The target is the Halobacterial output domain-containing protein from Salinadaptatus halalkaliphilus.

Target sequence: MSDPTESQSHTTTRPISERVIRAVASHEGRDPLDLEPPLYDAINPESLDALFKQDTVDGRLTFEWQGYRIDVTADGSVDLTKR

Starting minibinder: SKVLRRQKLRLKSGEVLNVTIYVEEGGYVNIYIPEKRLHHQWKAPRDPPDEVEALRKADRIIRKIKKILNPNQ

Every structure and outcome here comes from computer prediction, not from laboratory measurement.

The first candidate puts arginine in place of Lys57, a residue in the binder's helix that forms a salt bridge with the target's Asp58. The change is predicted to impair binding, so the starting design remains the reference. Arginine hydrogen-bonds to the backbone of target Asp55 instead, and the helix gains other contacts, but binder His40 loses contacts with target Phe52, Asp58 and Arg60. That disturbance may matter more than the missing salt bridge.

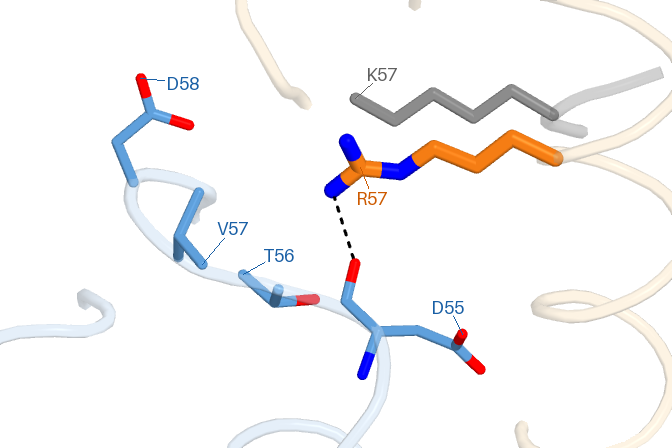
Arginine in place of binder Lys57 near target Asp55 and Asp58, with the old side chain gray, the new one orange and target residues blue. Here and below, any dashes link polar atoms that lie close in one sampled model; the text counts only contacts that most of the models share.

The next candidate combines threonine in place of Gln41, proline in place of Lys57 and glutamate in place of Lys64. On the binder's fourth strand, Gln41 pairs backbone to backbone with target Arg60. In the helix, Lys57 bridges to target Asp58, while Lys64 lies against target Leu51 and Val57 and hydrogen-bonds to Gln54. The modelled interaction gets weaker. Threonine preserves the pairing, proline has no lasting contact, and glutamate retains only Leu51. Proline could be straining the helix, though no single change can be blamed.

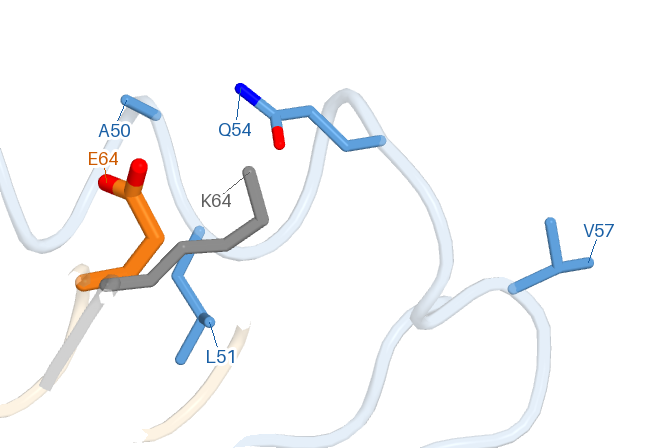
Glutamate in place of binder Lys64, with target Leu51, Gln54 and Val57.

Asparagine in place of Lys57 removes the binder charge that pairs with target Asp58. Predicted binding is about the same, and the reference stands. Asparagine finds no steady partner, which suggests the salt bridge is dispensable.

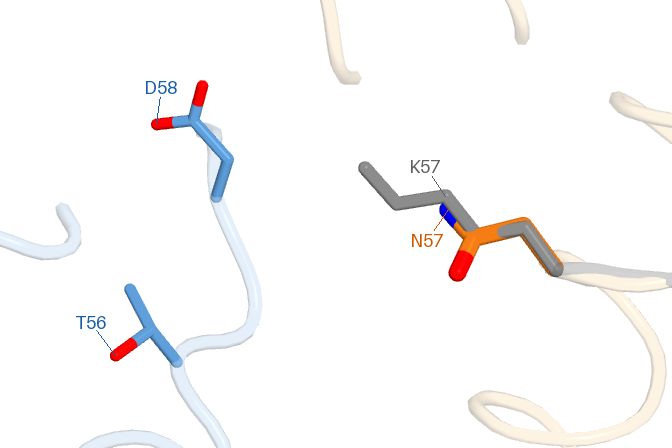
Asparagine in place of binder Lys57, with target Thr56 and Asp58.

Glutamate in place of Gln41 adds a negative charge where the binder's backbone bonds to that of target Arg60. The modelled interaction holds level, so glutamine stays. Glutamate keeps the backbone bond and adds a salt bridge to the same arginine, whose benefit may be offset by the cost of drawing both charges away from water.

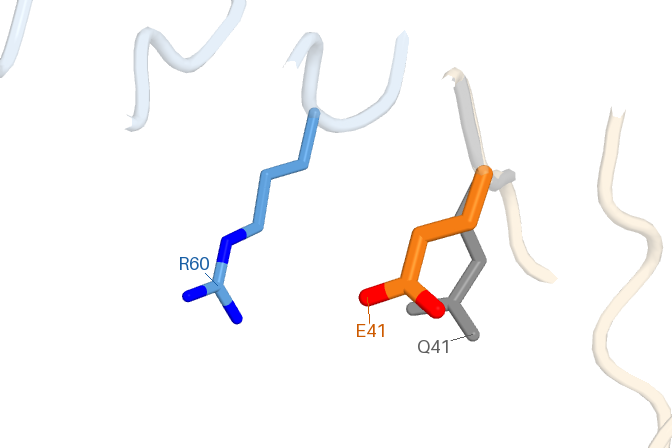
Glutamate in place of binder Gln41, beside target Arg60.

Near the end of the binder's helix, a candidate has leucine in place of Ile68. The isoleucine rests against target Ile43, Ser47, Leu48 and Leu51 and shares a backbone hydrogen bond with Asn44. This is predicted to improve binding and becomes the reference. Leucine keeps Asn44, Ser47 and Leu48 and, in this model, trades Ile43 and Leu51 for target Leu61. Branching farther from the backbone probably suits both the helix and this largely hydrophobic patch.

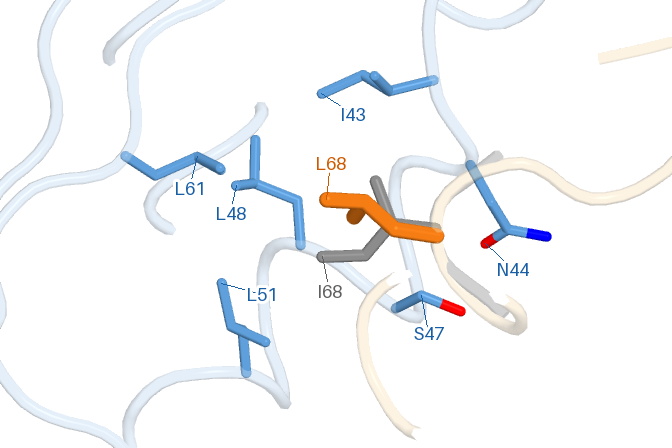
Leucine in place of binder Ile68, among target Ile43, Asn44, Ser47, Leu48, Leu51 and Leu61.

On the binder's strand, phenylalanine goes in place of His40, which contacts target Phe52, Arg60 and Leu61 and hydrogen-bonds to the backbones of Asp58 and Arg60. The modelled interaction gets stronger, and the change joins Leu68 in the reference. The new ring gives up those hydrogen bonds and sits against target Phe52, Thr56, Gly59, Arg60 and Leu61. The binder's own Arg60 gains a salt bridge to target Asp55, and its Ile61 meets target Thr56, while its Trp42 and Lys64 leave target Asp58 and Val57, respectively. A nonpolar ring seems to fit here better than a polar one.

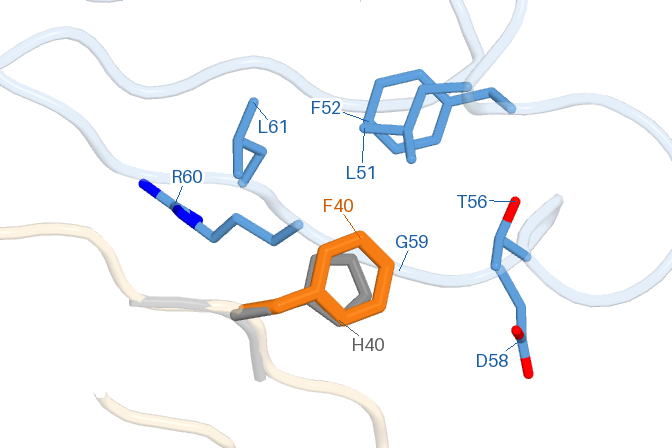
Phenylalanine in place of binder His40, with target Phe52, Thr56, Gly59, Arg60 and Leu61.

Another candidate carries glutamate in place of Leu38, phenylalanine in place of Leu68 and tyrosine in place of Gln73. In the reference, the binder's strand residue Leu38 touches target Leu61, Leu68 covers target Ile43, Ser47, Leu48, Leu51 and Leu61, and the terminal Gln73 grazes target Asn44. Together the changes are predicted to impair binding severely, and all are dropped. Glutamate still touches Leu61, phenylalanine reaches target Phe63 but leaves Ser47 and Leu51, and tyrosine has no stable contact. Binder Pro71 picks up target Asp41 and Ile43, while binder Lys67 loses its hydrogen bond to Ser47. A charge against a nonpolar surface and an oversized ring are both plausible causes, but their effects cannot be separated.

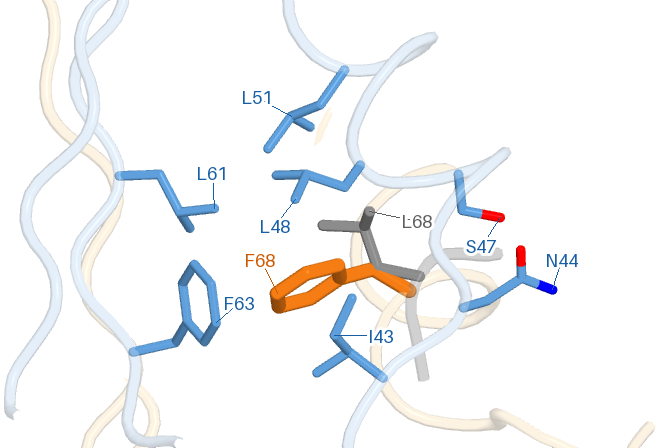
Phenylalanine in place of binder Leu68, with target Ile43, Ser47, Leu48, Leu51, Leu61 and Phe63.

In the binder's tail, proline goes in place of Asn72, which has no consistent target contact in the reference. Predicted binding hardly moves, and the change is not kept. Proline settles against target Tyr40 and Asn44, but these peripheral contacts apparently add little.

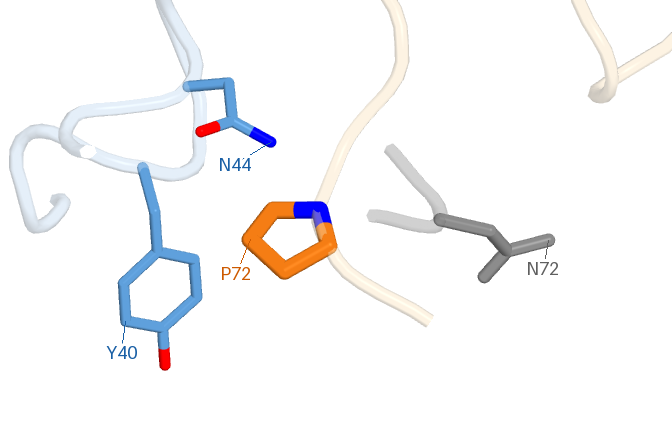
Proline in place of binder Asn72, with target Tyr40 and Asn44.

Isoleucine in place of Arg37 alters a binder strand residue that lies along target Glu64 and forms a salt bridge with it. The modelled interaction is essentially unchanged, as is the reference. Isoleucine still touches Glu64, and binder Asn72 regains a hydrogen bond to target Asn44. This charge pair also looks optional.

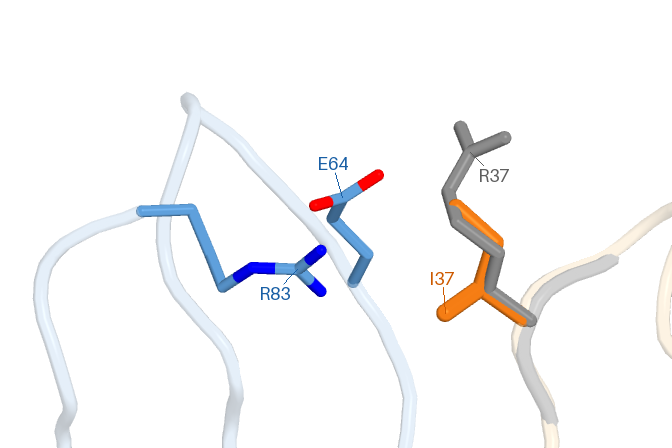
Isoleucine in place of binder Arg37, with target Glu64 and Arg83.

Next comes arginine in place of binder Lys64, which now contacts target Leu51 and Thr56 and hydrogen-bonds to Thr56 and the backbone of Lys53. There is no clear effect on predicted binding, so lysine remains. Arginine keeps only the Leu51 contact, implying that those hydrogen bonds contribute little.

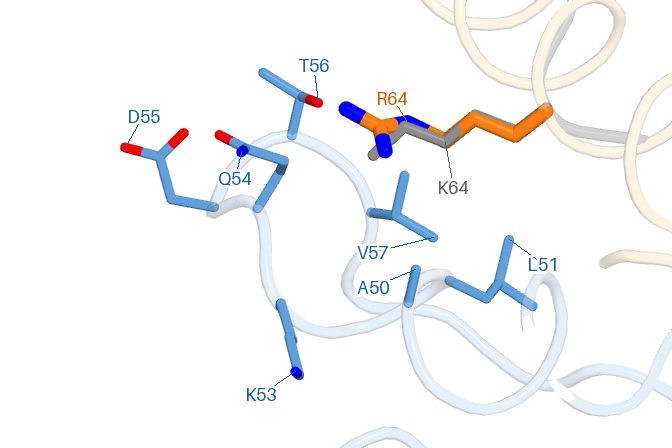
Arginine in place of binder Lys64, with target Leu51, Lys53 and Thr56.

A further candidate brings glycine in place of Arg37, lysine in place of His39 and aspartate in place of Lys64. Of these binder residues, Arg37 bridges to target Glu64, His39 pairs with the backbone of target Thr62, and Lys64 contacts target Leu51, Lys53 and Thr56. The set is predicted to improve binding, and all three changes enter the reference. Glycine only brushes the target's strand, lysine maintains the backbone pairing, and aspartate forms a salt bridge with Lys53. That new charge pair is an appealing explanation, but none of these changes is tested alone.

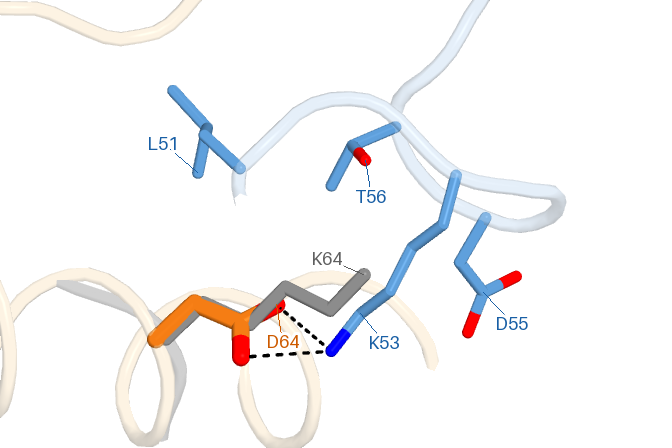
Aspartate in place of binder Lys64, with target Leu51, Lys53, Asp55 and Thr56.

Arginine in place of binder Lys57 returns on this reference, where the lysine still pairs with target Asp58. This time the modelled interaction stays about as strong, and the change is not adopted. Arginine bridges to both Asp55 and Asp58 of the target and bonds to the Asp55 backbone. The contrast with the first candidate suggests that its effect depends on the surrounding binder residues.

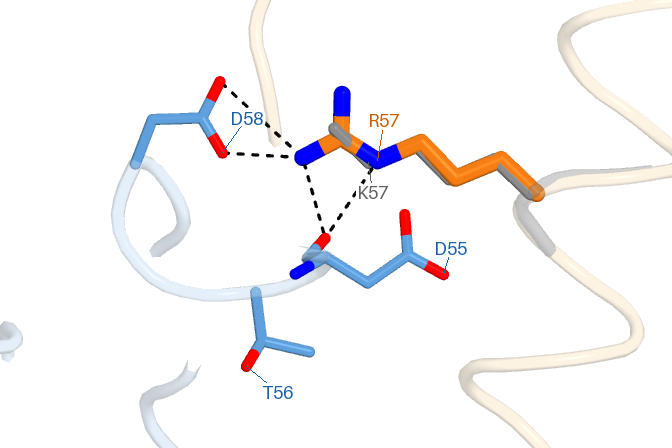
Arginine in place of binder Lys57, with target Asp55, Thr56 and Asp58.

Methionine in place of Lys36 changes a binder loop residue that only skims target Glu64. Predicted binding is similar, and the reference is retained. Methionine is just as loosely engaged, probably too far out for its chemistry to matter.

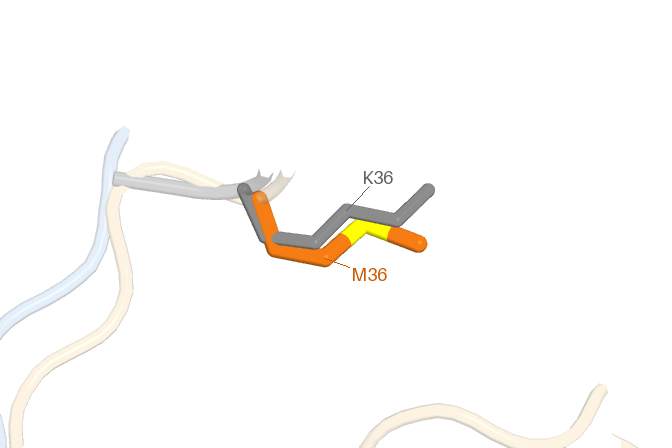
Methionine in place of binder Lys36, with no target residue near enough to show.

Back on the binder's strand, arginine goes in place of Leu38, the neighbor of target Leu61. The modelled interaction gets neither clearly stronger nor weaker, so leucine stays. Arginine stretches across target Ile43, Leu61 and Phe63 and hydrogen-bonds to the backbone of Ala42. Its long aliphatic stem may stand in for leucine.

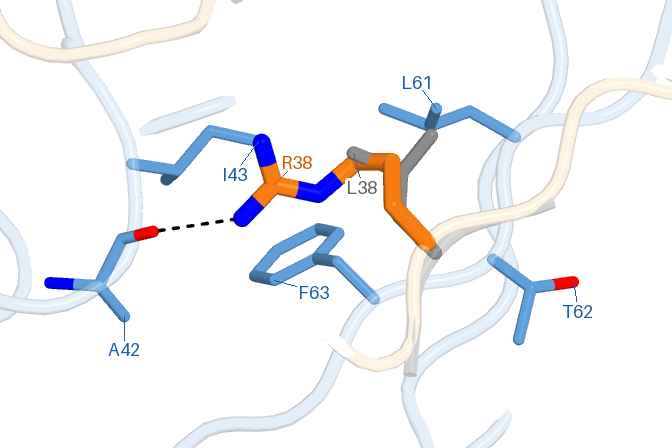
Arginine in place of binder Leu38, with target Ala42, Ile43, Leu61 and Phe63.

Aspartate in place of Lys43 reverses a charge on the binder's strand, at a residue in slight contact with target Asp58. This leaves predicted binding much as it was and is not carried forward. The aspartate's contact is equally marginal, and distance likely limits repulsion between the two acids.

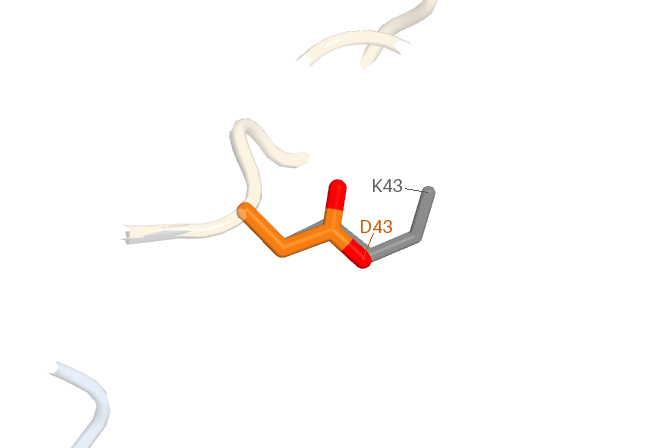
Aspartate in place of binder Lys43, with no target residue close enough to appear.

Another candidate has histidine in place of Lys36, tyrosine in place of Phe40 and tryptophan in place of Leu69. Binder Lys36 and the helix residue Leu69 lightly touch target Glu64 and Ala42, respectively, while Phe40 sits against target Phe52, Thr56, Gly59, Arg60 and Leu61. The modelled interaction gets weaker, and the reference holds. Histidine and tryptophan remain at the fringe, tyrosine loses Phe52 and Thr56, and binder Arg60 and Ile61 let go of target Asp55 and Thr56. The added hydroxyl may be a poor fit for this site, although the other changes could contribute.

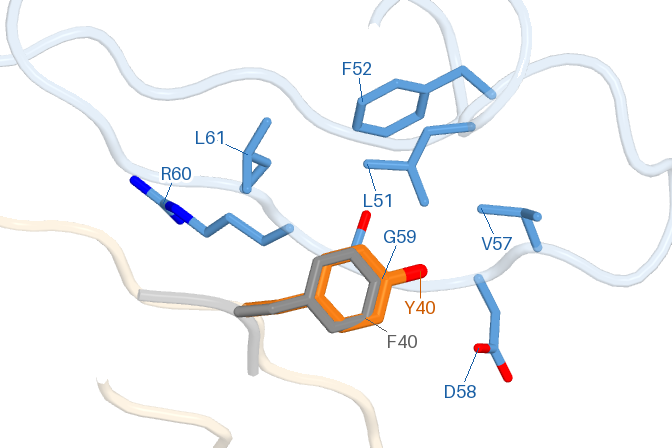
Tyrosine in place of binder Phe40, with target Phe52, Gly59, Arg60 and Leu61.

The best design overall carries Gly37, Lys39, Phe40, Asp64 and Leu68. Its interface is modelled with confidence, and it is predicted to bind far better than the starting design.

Final sequence: SKVLRRQKLRLKSGEVLNVTIYVEEGGYVNIYIPEKGLKFQWKAPRDPPDEVEALRKADRIIRDIKKLLNPNQ

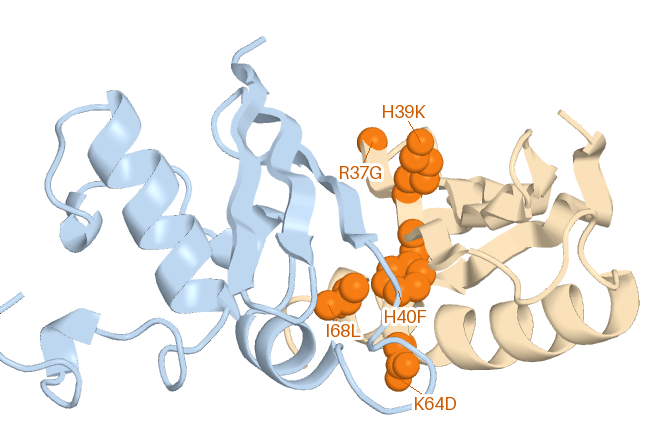
The final complex, with the target pale blue, the binder pale orange and side chains that differ from the start as orange spheres.

The predictions favor a binder that pairs its strand backbone, at positions 39 and 41, with target Thr62 and Arg60, and lays a helix over the adjacent hydrophobic surface. The clearest side-chain preferences are phenylalanine at binder position 40, against target Phe52 and Leu61, and leucine at 68, against the patch around target Leu48. Binder position 38 accepts leucine or arginine, both of which offer a nonpolar stretch to target Leu61. Binder Asp64 opposite target Lys53 and binder Arg60 opposite target Asp55 accompany predicted gains, though their separate worth is unknown, while adding or removing salt bridges at binder positions 37, 41 and 57 brings no gain. The predictions argue for caution with glutamate at 38, tyrosine at 40, proline at 57 and phenylalanine at 68, each of which appears only within a combination that weakens the modelled interaction.